How do you cover exposed leucines when they lie among charged side chains? That was the problem posed by this site on a DUF2237 domain-containing protein, where a binder had to bury greasy surface while accommodating nearby carboxylates and arginines.

Target sequence: MEKNVLDTELQICSNRPRTGFYRDGLCRAGDDDLGTHTVCAVVTEEFLEYTRDRGNDLISARPEYDFPGLRPGDRWCLCALRWEEARLAGKAPLIVLEATHQRTLELVDYAELIQYAWRGSLRRPE

Starting minibinder, 64 residues: NLLPGESPEERKRRILIPVKAAIIEALKEKKERQKNGDDTKEIDKRLDELLDEFFSIQDKLQPQ

Folding the sequences together gives this model.
Amino acid sequence: MEKNVLDTELQICSNRPRTGFYRDGLCRAGDDDLGTHTVCAVVTEEFLEYTRDRGNDLISARPEYDFPGLRPGDRWCLCALRWEEARLAGKAPLIVLEATHQRTLELVDYAELIQYAWRGSLRRPE
Amino acid sequence: NLLPGESPEERKRRILIPVKAAIIEALKEKKERQKNGDDTKEIDKRLDELLDEFFSIQDKLQPQ
Repeated sequence: MEKNVLDTELQICSNRPRTGFYRDGLCRAGDDDLGTHTVCAVVTEEFLEYTRDRGNDLISARPEYDFPGLRPGDRWCLCALRWEEARLAGKAPLIVLEATHQRTLELVDYAELIQYAWRGSLRRPE
Repeated sequence: NLLPGESPEERKRRILIPVKAAIIEALKEKKERQKNGDDTKEIDKRLDELLDEFFSIQDKLQPQ
């Protein structure tokens, strides 16, 4: 059972678009995923433009890699270092903590990561 | 160069490990400097260079 950064069961990030390095909707960690595509982010126009300008074009579809191209509001399992690059520049999107794999904590402290929590991750009713 | 029985992809993975480790150490150093109120310009430049190196290798191996 894979765990999220809250130490609970890793939840689906997105099936539409179908995301994850293994295209199974989960931001799973795997030894063959060198990009560590563990961060379930709700991408914004600002992030998409920033990361494209850094050489990471997530807007254009790449059918040869089963990549549909992203629009603002889509959820996607991002390479953790691309997310961190954006965070250092003040351009990082919010993240779905329940769908973000706990191995993300190898790169980003929990206290910093939780500051980017998507509202549903932190606003659960009692 | 390739190690015996190593694919080109396995070689790139092997090369990426130390680059990723250096990025992690640089992020830790930046956080410590920020905590102490120290300048981070040198570490920011190093991080940019390490991230560019990492992505130039990783993108060729495993596009998004």

Nothing was measured in a lab: the structures and the effects of mutations were all computed predictions. The binder began with two helices against the target and its C-terminal tail among the target's loops. Each variant was built on the best design so far, which I call the baseline.

Following K20H and Q64I, the binder was predicted to bind less tightly. In helix 1, K20 had hydrogen-bonded to target T36, which histidine only grazed. In the tail, Q64 gave up a hydrogen bond to target H37, while isoleucine lay against target R62, F67 and W76. Either lost bond may have mattered.

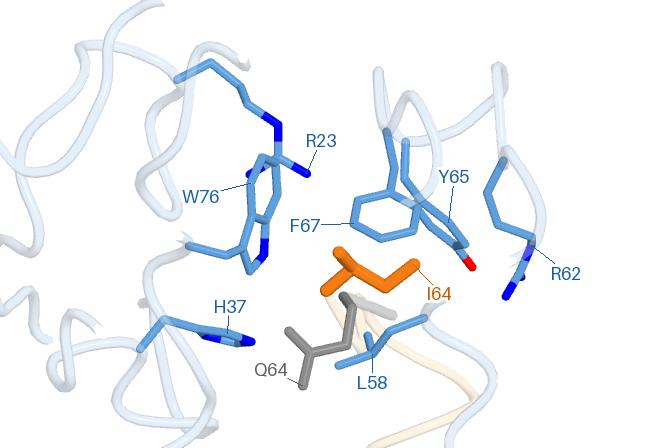
Q64I near target H37, R62, F67 and W76, with the old side chain gray, the new one orange and target residues blue. The close-ups each come from a single predicted structure, whose polar contacts are dashed; some don't hold up in repeat predictions, and the text doesn't count them.

As for R13M with Q64E, the binder ended up binding worse in the model. Methionine in helix 1 still touched target L34 but could not replace arginine's hydrogen bond to the target's D31 backbone. E64 stayed on target L58 but exchanged the H37 bond for a backbone bond to R23. Neither mutation was kept.

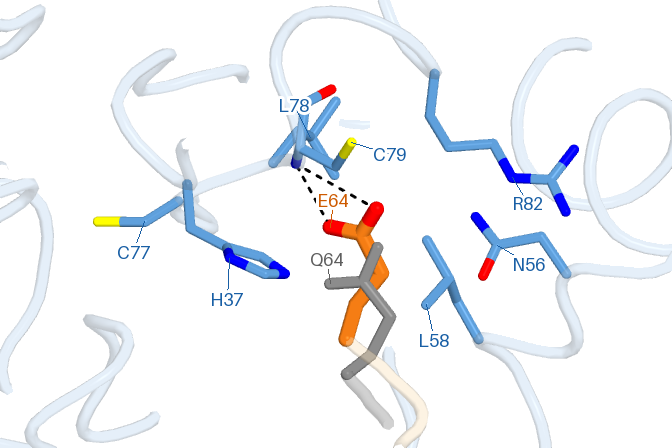
Q64E with target H37, L58 and R82.

Under Q34E, predicted affinity moved upward, making this the baseline. Neither side chain at this helix 1 position steadily touched the target. A salt bridge appeared between binder D48 and target R54, so any benefit was presumably indirect.

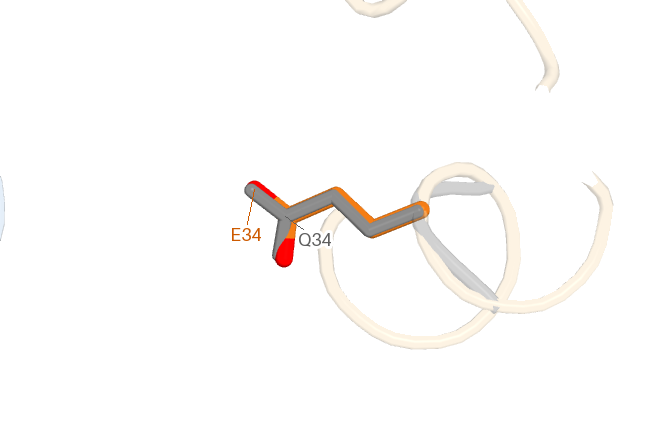
Q34E, with no target residue close enough to draw.

K30L left computed affinity diminished versus the baseline. Both lysine and leucine rested on target L88 from helix 1, so the contacts did not explain the loss.

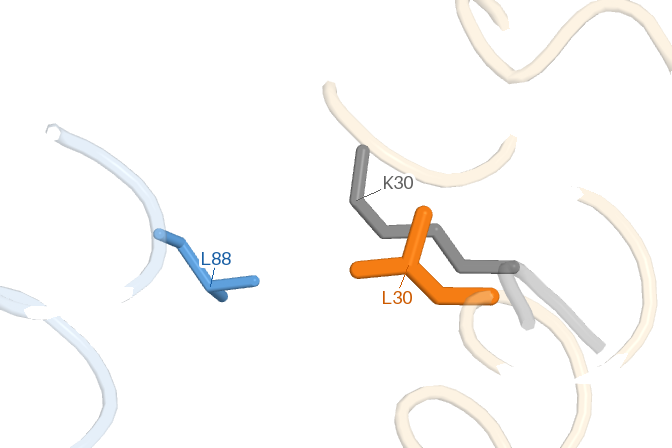
K30L beside target L88.

Following L27N, the binder was expected to bind far less tightly. Leucine in helix 1 had lain against target E84 and L88, whereas asparagine only hydrogen-bonded to E84. The short polar side chain probably covered too little of this surface.

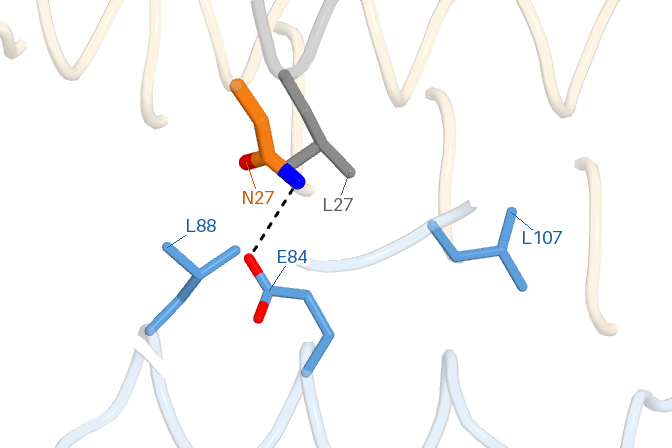
L27N with target E84, L88 and L107.

With L50I and Q64F, modelled binding ended up about as good as before, and the baseline stood. Position 50 in helix 2 had no steady target contact either way. F64 left target H37 and spread across L58, R62, Y65 and F67, but binder Q62 lost packing against target D33 and L34, perhaps cancelling any gain.

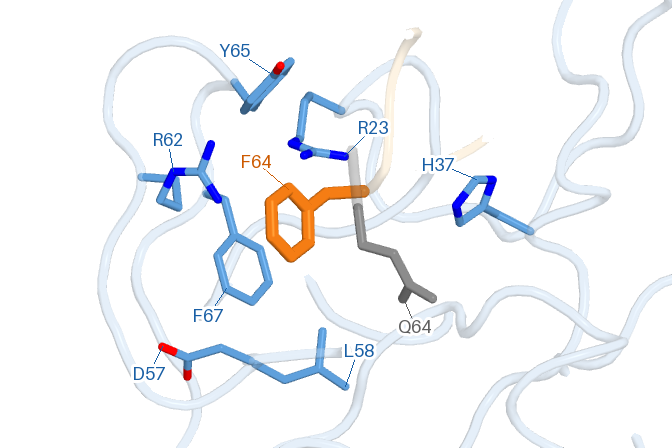
Q64F among target H37, L58, R62, Y65 and F67.

Under F55Q, predicted affinity fell steeply. The helix 2 phenylalanine had covered target L81, R82 and E85, and with glutamine the binder could no longer be placed reliably. A ring can shield both leucine and the carbon stems of charged residues, a job for which an amide was probably ill suited.

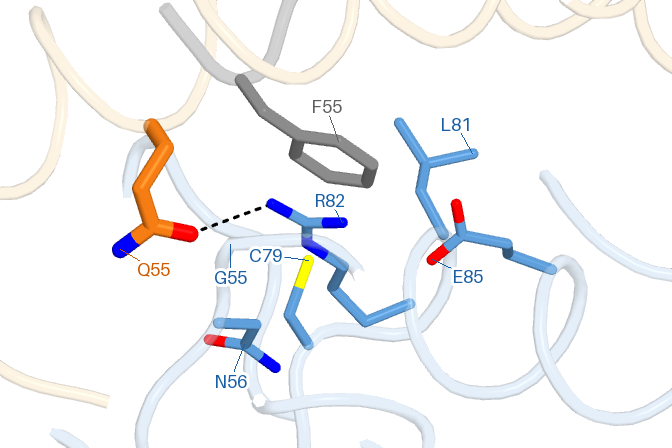
F55Q with target C79, L81, R82 and E85.

K20L plus F54I left expected affinity greatly diminished. L20 lost lysine's hydrogen bond to target T36 and only brushed L107, while I54 in helix 2 still met target L81. Binder Q62 also lost its hold on target F21 and the D32 backbone. Both replacements of K20 had now fared poorly, though neither was tested alone.

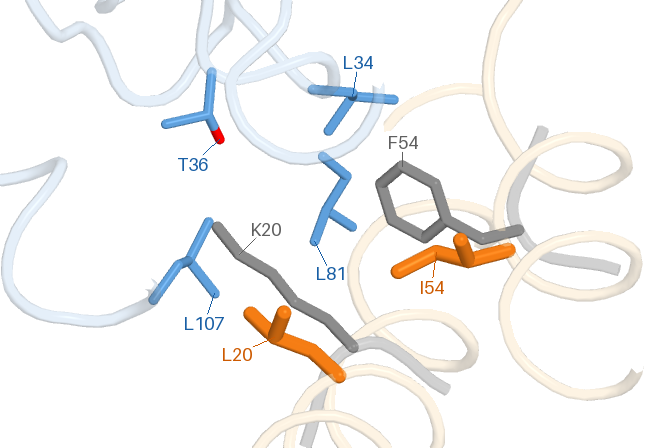
K20L and F54I with target L34, T36, L81 and L107.

Following L27H and Q62I, the binder was predicted to hold less tightly. The pose shifted, and H27 met target V108 and D109 instead of E84 and L88. In the tail, Q62 had hydrogen-bonded to the target backbone at D32 and L34; isoleucine's side chain cannot do that, and it touched only target Y65. Either change could have unseated the binder.

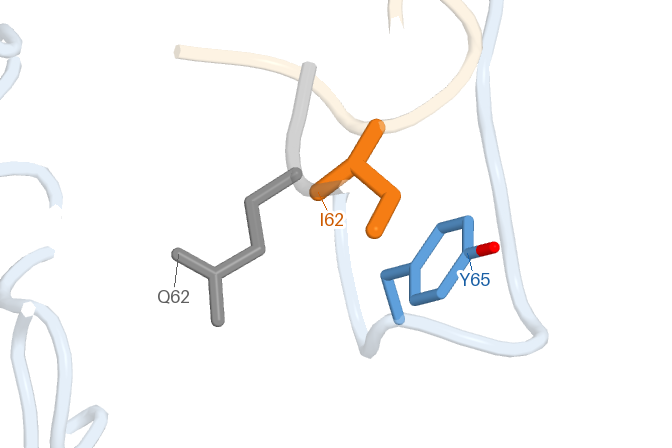
Q62I near target Y65, with the old binder laid onto the new pose.

As for L51F with D59H, both in helix 2, the binder ended up binding better in the model, and both were carried forward. L51 had touched target E85, whereas phenylalanine reached L81 and L88 as well. H59 lost aspartate's salt bridge to target R82 and found no steady partner. Covering the leucines plausibly outweighed that loss, although the mutations were not separated.

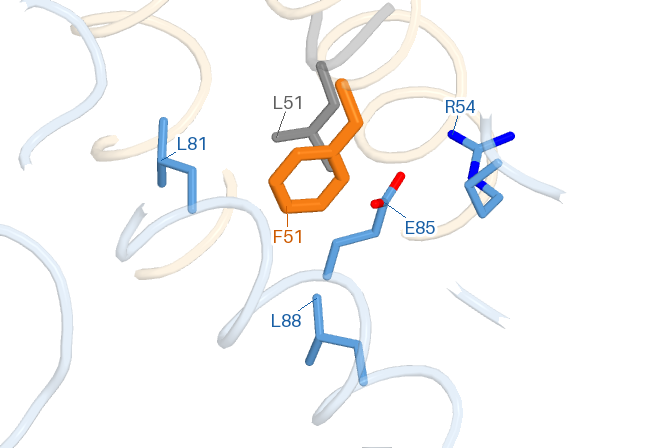
L51F with target R54, L81, E85 and L88.

Under F55V, computed affinity moved downward. Valine kept neither of the ring's contacts with target L81 and R82, the binder shifted, and its F51 came off target L88. Hydrophobicity without reach was apparently not enough.

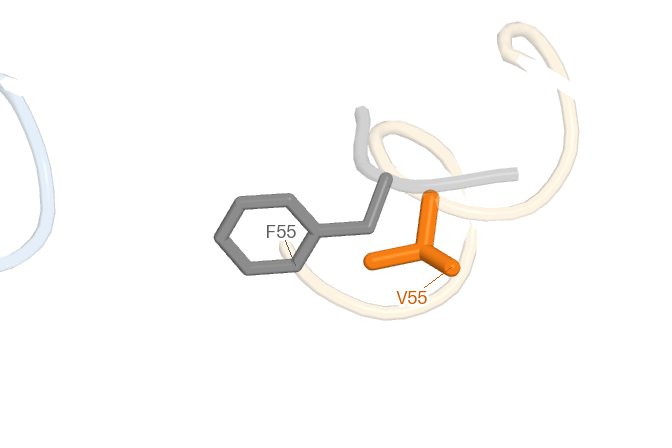
F55V, with the old binder laid onto the new pose and no target residue close enough to draw.

L16E together with F55W left predicted affinity below the baseline. Tryptophan kept target L81 and R82, added C79 and hydrogen-bonded to E85. In helix 1, however, glutamate scarcely reached target L34, which L16 had covered. Losing that greasy contact may have been the cost, but tryptophan's bulk could not be ruled out.

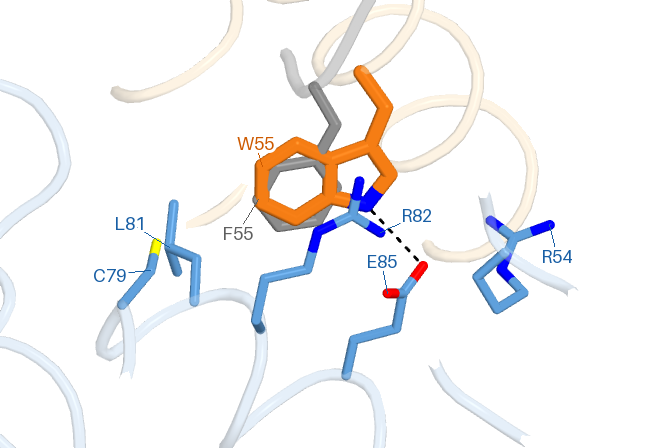
F55W with target C79, L81, R82 and E85.

Following I24Y and F51Q, the binder was expected to bind much less tightly. Tyrosine in helix 1 kept target L107 and added E106. Glutamine only skimmed target L81 and E85 and lost L88. I suspect the missing ring at 51, although the tyrosine may have contributed.

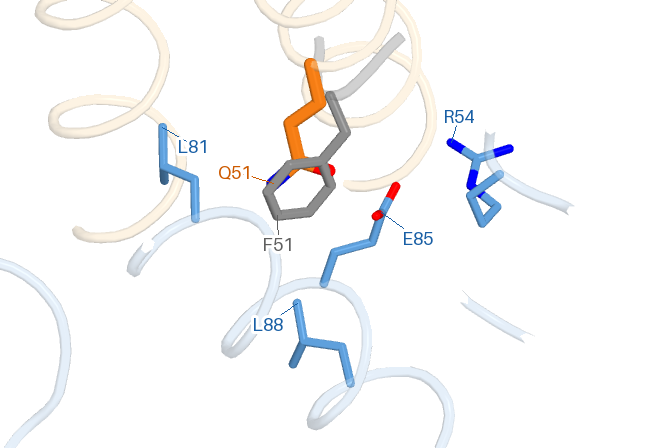
F51Q with target R54, L81, E85 and L88.

With L27K, modelled binding ended up better, giving a new baseline. Lysine lay against target E84 as leucine had, and added salt bridges to E84 and E112 and a hydrogen bond to the L107 backbone. Unlike asparagine, it offered a long carbon stem and a positive tip. That apparently outweighed repulsion from target R87 and binder I24's loosened contact with target L107.

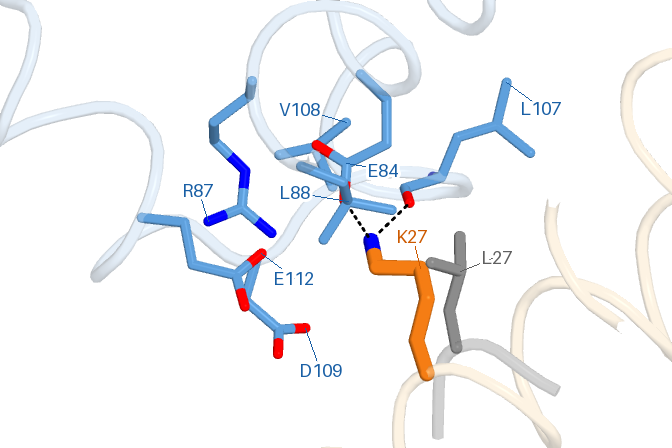
L27K among target E84, R87, L107 and E112.

Under I17F and I24L, predicted affinity moved upward, and both helix 1 mutations were kept. Position 17 had no steady target contact before or after. L24 settled onto target L107, which I24 had by then only grazed. Leucine's different branching may have fitted better, though an indirect effect of F17 remained possible.

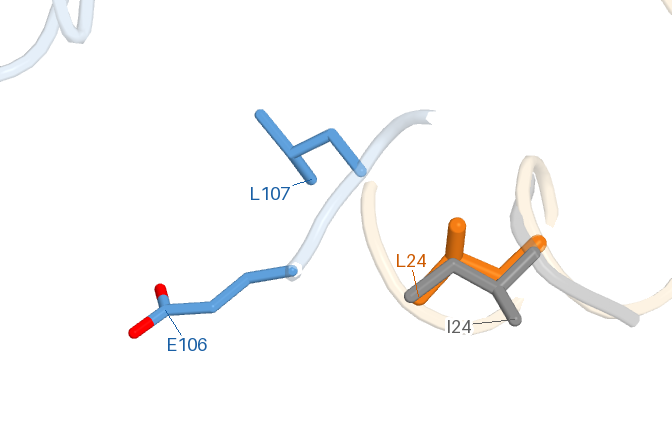
I24L beside target E106 and L107.

Q64L left computed affinity diminished. Glutamine had been only loosely near the target's loops, while leucine contacted target R62 and F67 and made a backbone hydrogen bond to R23. Binder R13 lost packing on target D31, but the contacts gave no clear explanation for the drop.

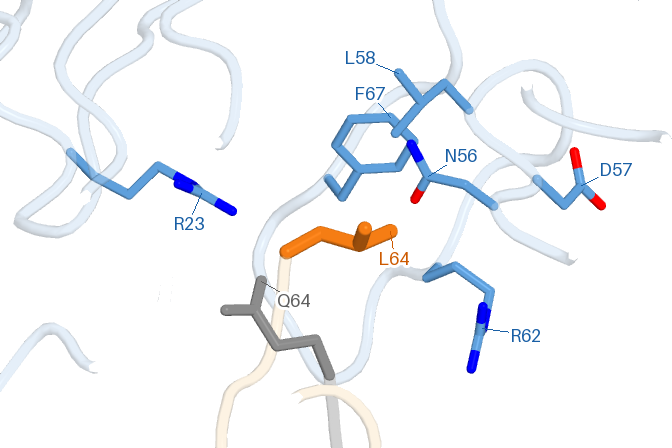
Q64L with target R23, R62 and F67, the old binder laid onto the new pose.

The best design overall therefore carried I17F, I24L, L27K, Q34E, L51F and D59H. It was predicted to bind far better than the start, with a confidently modelled interface.

Final sequence: NLLPGESPEERKRRILFPVKAAILEAKKEKKEREKNGDDTKEIDKRLDELFDEFFSIQHKLQPQ

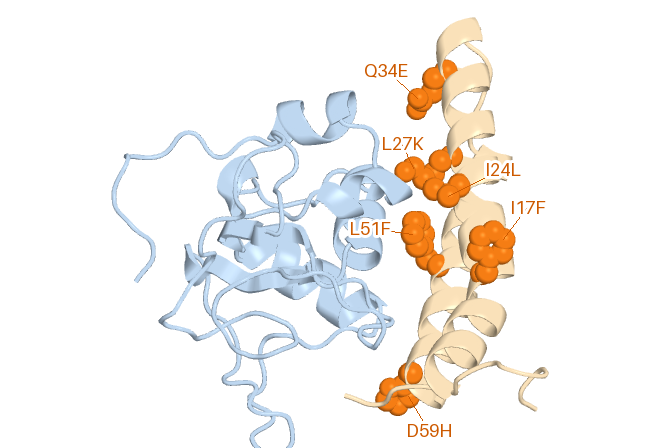
The final complex, with the target pale blue, the binder pale orange and side chains that differ from the start as orange spheres.

For this target, the predictions favored an aromatic face on helix 2, with binder F51, F54 and F55 gathered around target L81 and F51 extending to target L88. The evidence was cleanest for F55, since the other two were only changed in pairs. On helix 1, they favored leucines at 16 and 24, against target L34 and L107, and a long positive side chain at 27 facing target E84. Around these, the best model had binder K30 on target L88, binder K31 paired with target D109 and E112, and binder D52 paired with target R54. It also retained binder K20, along with R13 and Q62, which hydrogen-bonded to the backbone of the target's D31 to L34 loop, although none of these three was mutated alone.

The predictions argued against small or polar replacements for the central rings, a short amide at 27 and leucine at 30. They also gave no reason to put a hydrophobic residue at 64, where extra contacts never came with better predicted binding.